# A minibinder against a MerR family regulator

Our target is a transcriptional regulator of the MerR family, from Actinomycetes.

Here is its sequence, possibly one domain of the protein: MRIGDLARQTGVSVRSLRYYEQQGLLASTRSAGGQREYPAAAVDRVIRIQEMFAAGVPSRVLAELLPCIHDTDGSPNATATPWLTETLTAERDRIDAAIKDLHRTRALLDEVIGTAQGTQGAQRAQDTATLASEANSERR

And here is our starting point, a 79-residue helical minibinder: MKREELDQARKELIRDLGNIASLYKKNHERLGTSAEAVIKNVSELAEFQVKENPELEPYAAELMEIFRDFIEDFEAANQ

The site spans two stretches of the target. One runs from G11 to Q22, offering serines, arginines and tyrosines. The other runs from Q50 to S59, where F53, A54 and A55 end a helix and lead into a loop.

All the structures and outcomes here are model predictions, and experiments might tell a different story. Each round edits the running best and is compared with it.

## Along the binding face

Round 1 pairs E12L with F48L, and is predicted to be strongly unfavorable for binding. Binder E12 forms a salt bridge with target R15, while F48 rests against target R18, Y19 and Q22. The variant has no reliable pose, and losing either the charge or the ring could be responsible.

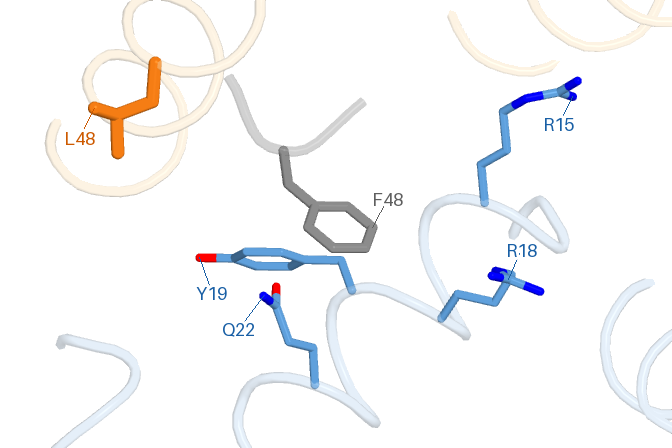
F48L beside target R15, R18, Y19 and Q22, overlaid on the earlier pose, with the old side chain gray, the new one orange and the target blue. Dashes in these pictures mark polar contacts in a single prediction; the text follows the consensus of the predictions, so the two can differ.

Round 2 brings I20L and N53E: a predicted improvement. Leucine, like isoleucine, touches target F53 and A54. The new loop glutamate grazes target R15, and binder V38 gains contact with target A54 and A55. We cannot divide the credit, but both edits carry forward.

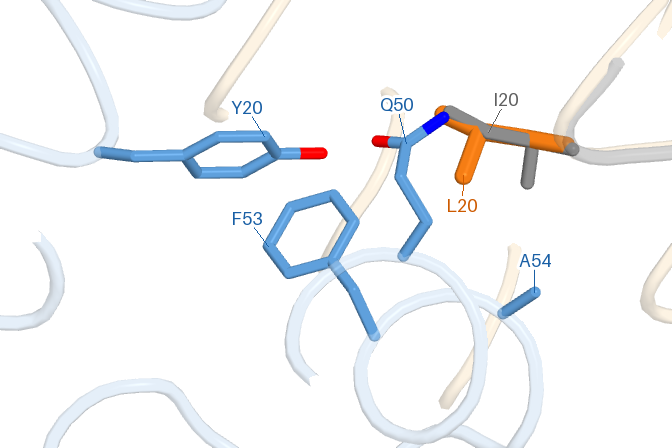
I20L near target Y20, Q50, F53 and A54, with the old binder overlaid on the new pose.

In round 3, L20R and Q79M severely impair predicted binding, leaving no dependable pose. The binder's terminal Q79 has no steady contact to lose, so the likelier cause is a charged arginine facing hydrophobic target F53 and A54.

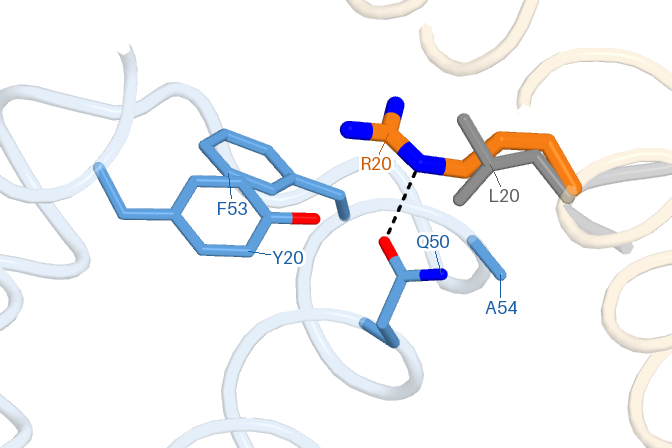
L20R near target Y20, Q50, F53 and A54.

## The third helix and the interface margins

Round 4's variant, F74R with A77Y, is expected to lose much of its affinity. Neither third-helix residue steadily touches the target, yet the pose becomes uncertain. Contacts don't explain this; perhaps arginine disturbs the binder's own fold.

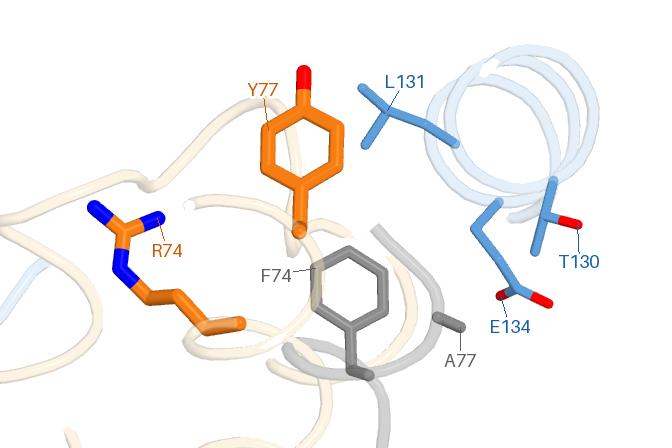
F74R and A77Y with target T130, L131 and E134, overlaid on the earlier pose.

Round 5 combines R15D with A77Y, and is computed to be unfavorable. The binder's R15 hydrogen-bonds to the backbone of target G11, and the short aspartate loses that contact. Tyrosine makes no steady contact, though it may share the blame.

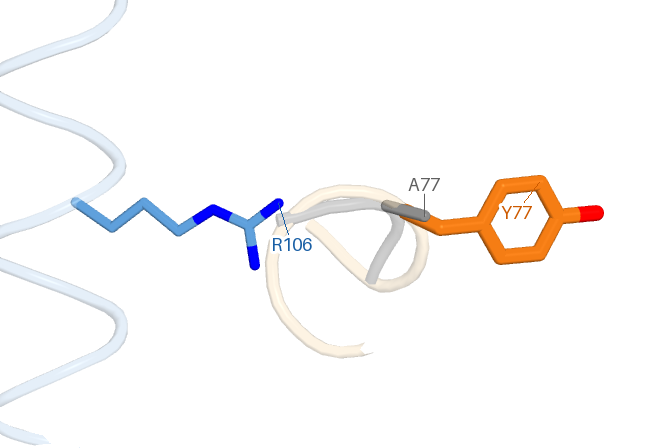
A77Y with target R106, the old binder overlaid on the new pose.

## The second helix and its neighbors

Round 6 brings N41E and E53F: a predicted setback. Binder N41 hydrogen-bonds to the backbone of target F53 and V57. Glutamate still touches target F53 and G56 but loses those bonds, and binder A37 leaves target G56. Meanwhile, phenylalanine merely grazes target R15, without a complementary charge.

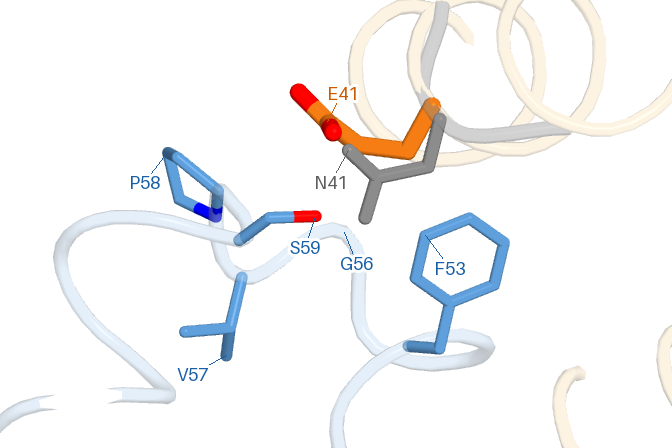
N41E beside target F53, G56, V57, P58 and S59.

In round 7, Q49W greatly improves modelled binding. Tryptophan keeps glutamine's contact with target R15 and hydrogen bond to S16, and also reaches S13. The indole plausibly suits this spot by offering arginine a broad face while retaining a hydrogen-bond donor. Nearby, binder L45 trades target Y20 for S16, and E12 loses its packing against target S13. W49 joins the running best.

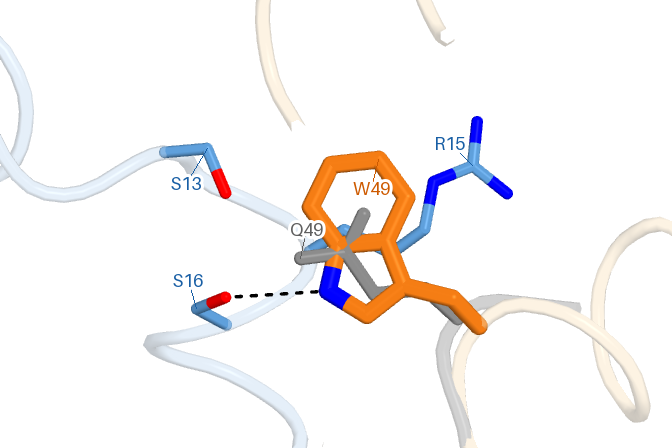
Q49W beside target S13, R15 and S16.

Round 8's E44I variant should keep roughly the same predicted affinity. Isoleucine settles against target Y19, which glutamate only brushes, and binder E53 forms a salt bridge with target R15. Extra contacts need not bring a gain, and we keep E44.

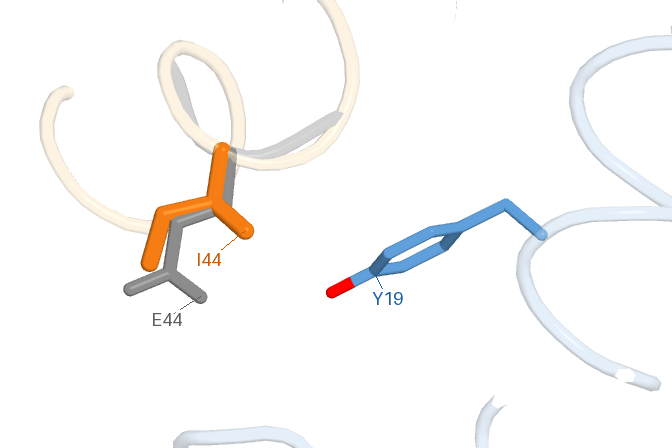
E44I beside target Y19.

F48W, in round 9, is computed to be about neutral. Tryptophan covers target R18, Y19 and Q22 as phenylalanine does, adding a hydrogen bond to the backbone of target R15. Either ring seems to serve, and F48 stays.

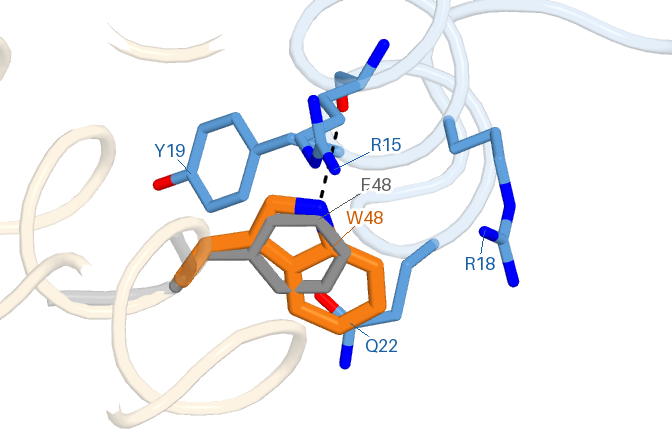
F48W beside target R15, R18, Y19 and Q22.

Round 10 brings E12Q and V38F: little predicted change. Glutamine skims target S13, just as glutamate does in the running best. At binder position 38, phenylalanine keeps valine's contact with target A54 but loses A55. Neither edit is kept.

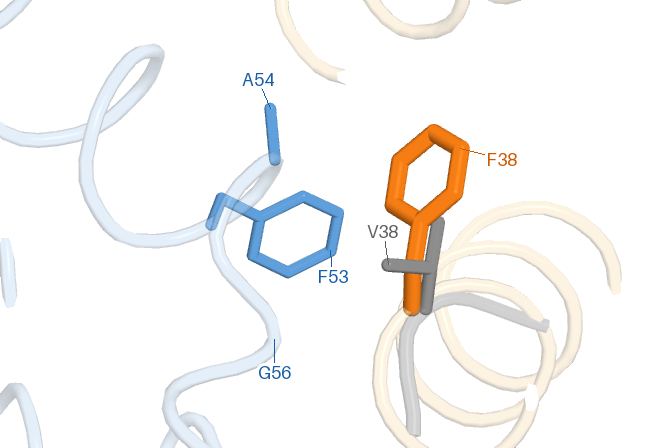
V38F near target F53, A54 and G56, with the old binder overlaid on the new pose.

In round 11, N41D sharply impairs predicted binding. Aspartate keeps the hydrogen bond to target V57's backbone but loses the one to F53. Asparagine can both donate and accept, whereas charged aspartate only accepts, which probably explains the loss. Elsewhere, binder E53 pairs with target R15, and W49 slips off target S13.

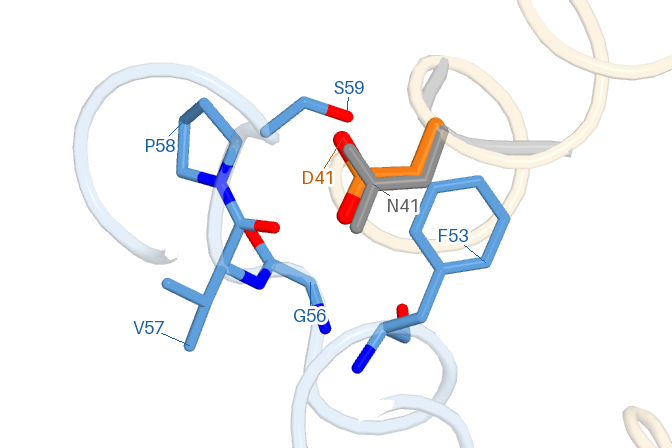
N41D beside target F53, G56, V57, P58 and S59.

Round 12's variant, L45K with F48M, is expected to lose a great deal of affinity and has no trustworthy pose. Binder L45 lies against target S16, Y19 and F53, a largely aromatic patch where lysine's charge would probably fit poorly. Methionine also removes the ring facing target Y19, so we have two suspects.

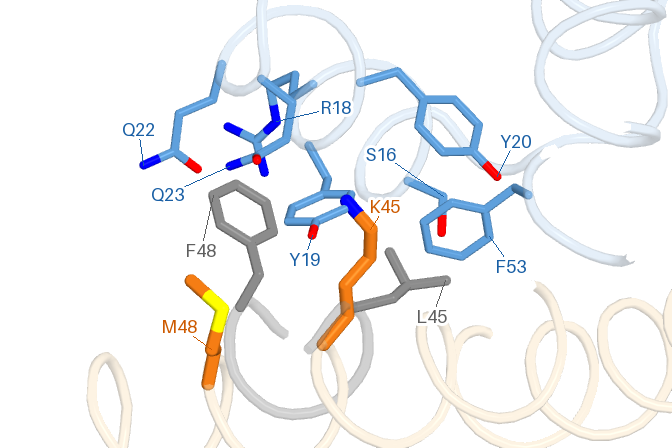
L45K and F48M among target S16, R18, Y19, Y20, Q22, Q23 and F53, overlaid on the earlier pose.

## Across both helices

Round 13, L20I with N27Q, is roughly neutral for predicted binding. Isoleucine again meets target F53 and A54, and glutamine reaches target A55 where asparagine only brushes E51. Binder E53 bridges to target R15, while V38 loses target A55 and W49 loses target S13. The running best stands.

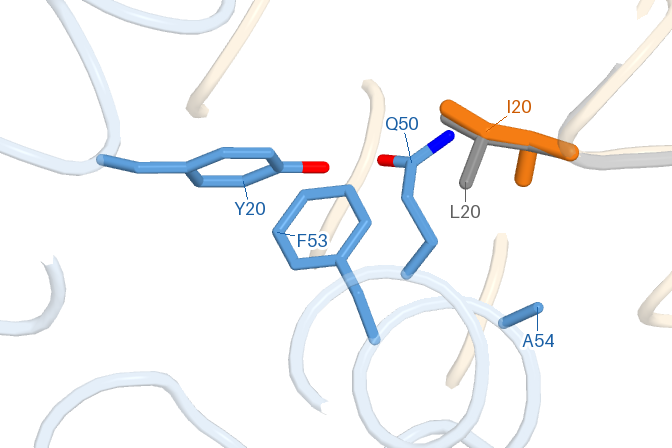
L20I near target Y20, Q50, F53 and A54.

Round 14 brings D16R and E52Q: a large predicted setback, with no settled pose. Binder D16 hydrogen-bonds to target S13 and S16, including the S13 backbone, a job that suits a compact carboxylate. Arginine reverses that charge, while glutamine removes E52's salt bridge to target R18. Either could matter.

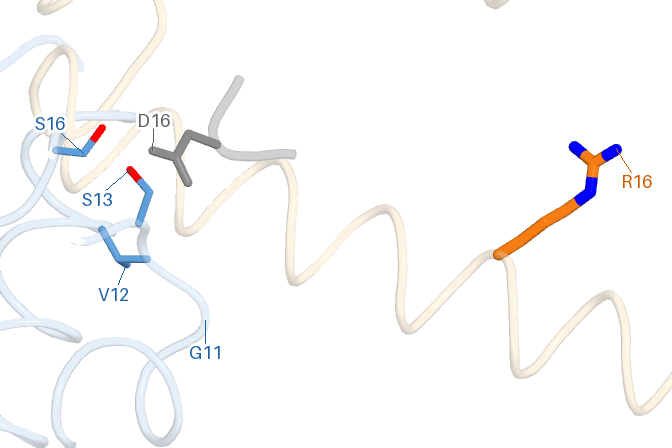
D16R beside target G11, V12, S13 and S16, overlaid on the earlier pose.

In round 15, S34Q and F48A badly impair modelled binding, and no convincing pose emerges. Binder S34 sits in a loop without steady target contact, so suspicion falls on alanine, which is too small to cover target R18, Y19 and Q22.

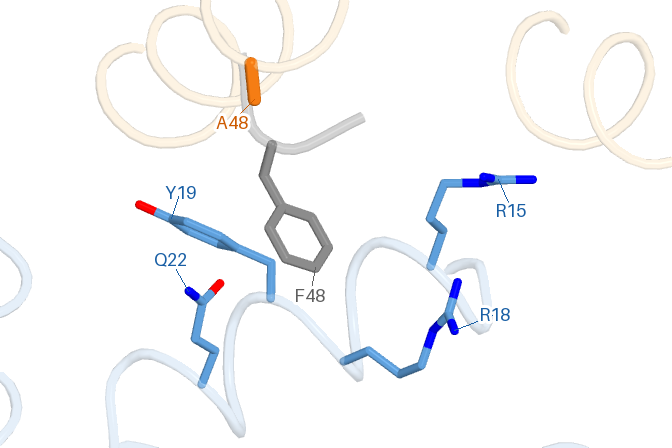
F48A beside target R15, R18, Y19 and Q22, overlaid on the earlier pose.

Round 16's variant, D16S with L20F, is predicted to lose affinity. Serine gives up aspartate's hydrogen bonds and only grazes target S16. Phenylalanine keeps target F53 and A54 and adds Q50. The missing bonds are the more visible explanation, though the ring's bulk may contribute.

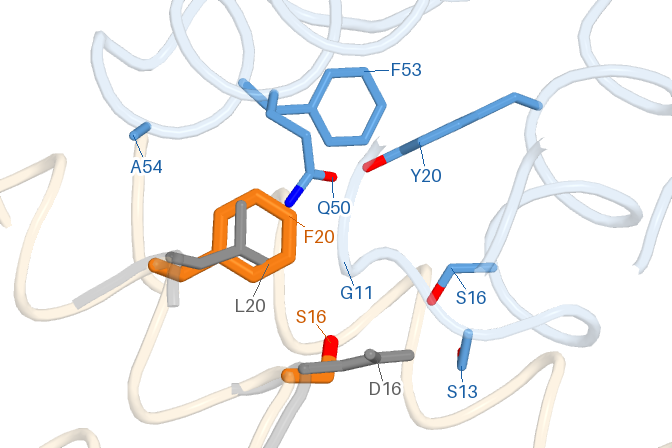
D16S and L20F among target G11, S13, S16, Y20, Q50, F53 and A54.

Round 17, D16H with N41V, is computed to be highly unfavorable, with no reliable pose. Histidine replaces the carboxylate facing target S13 and S16, and valine's side chain cannot hydrogen-bond to the backbone of target F53 or V57. Both polar anchors change together, so we cannot separate their effects.

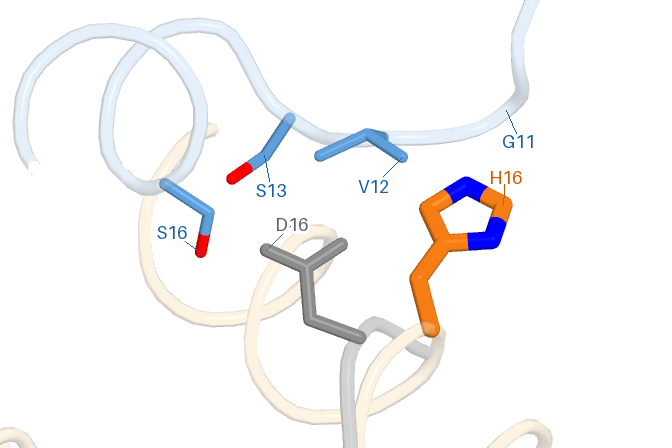
D16H beside target G11, V12, S13 and S16, overlaid on the earlier pose.

Round 18 brings N27A and I71L: a predicted improvement. Alanine exchanges a glancing contact with target E51 for packing against A55, and binder T33 gains a hydrogen bond to that residue's backbone, perhaps because a smaller neighbor allows a closer approach. Binder E53 bridges to target R15, while V38 loses target A55 and W49 loses target S13. Position 71 makes no steady target contact but could act through the fold. Both edits carry forward.

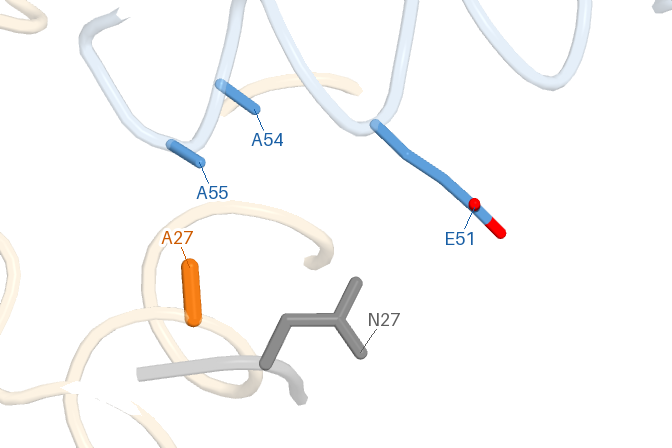
N27A near target E51, A54 and A55.

In round 19, N41S greatly impairs predicted binding. Serine still touches target F53 but loses the backbone hydrogen bonds to F53 and V57. It is probably too short to stand in for the amide.

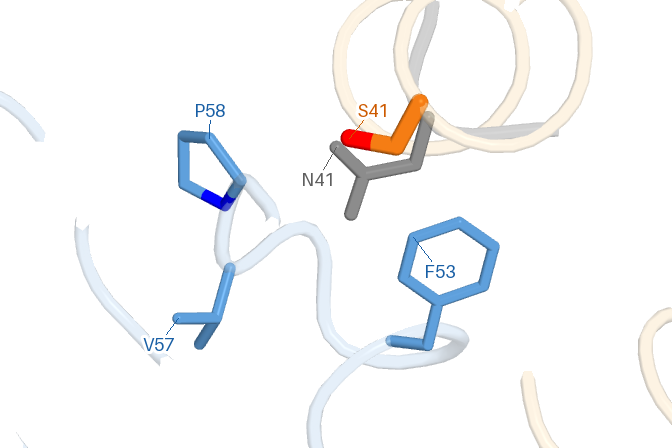
N41S near target F53, V57 and P58, with the old binder overlaid on the new pose.

## The whole interface

The overall best comes from round 18 and carries I20L, N27A, Q49W, N53E and I71L. It has a confidently modelled interface and is predicted to bind far better than the starting design.

Here is its sequence: MKREELDQARKELIRDLGNLASLYKKAHERLGTSAEAVIKNVSELAEFWVKEEPELEPYAAELMEIFRDFLEDFEAANQ

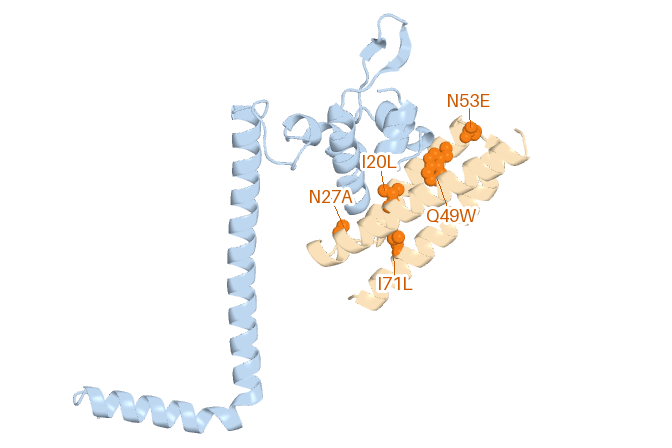
The final complex, with the target pale blue, the binder pale orange and side chains that differ from the start as orange spheres.

So what does this target want? The clearest lessons come from single edits. The predictions favor tryptophan at binder position 49, against target R15 and S16, and asparagine at 41, bonded to the backbone of target F53 and V57. Every variant replacing that asparagine fares worse.

Paired edits suggest the rest. The predictions favor aspartate at binder position 16 for the target's serines, leucine at 45 against target Y19 and F53, and an aromatic ring at 48. Leucine or isoleucine suits position 20, and alanine at 27 appears to fit beside target A55. Around these, binder E12 and E53 pair with target R15, and E52 with target R18, although their individual value is untested.

The predictions argue against charge at binder positions 20 and 45, against a smaller nonaromatic residue at 48, and against giving up the hydrogen bonds at 16 and 41 when adding packing elsewhere.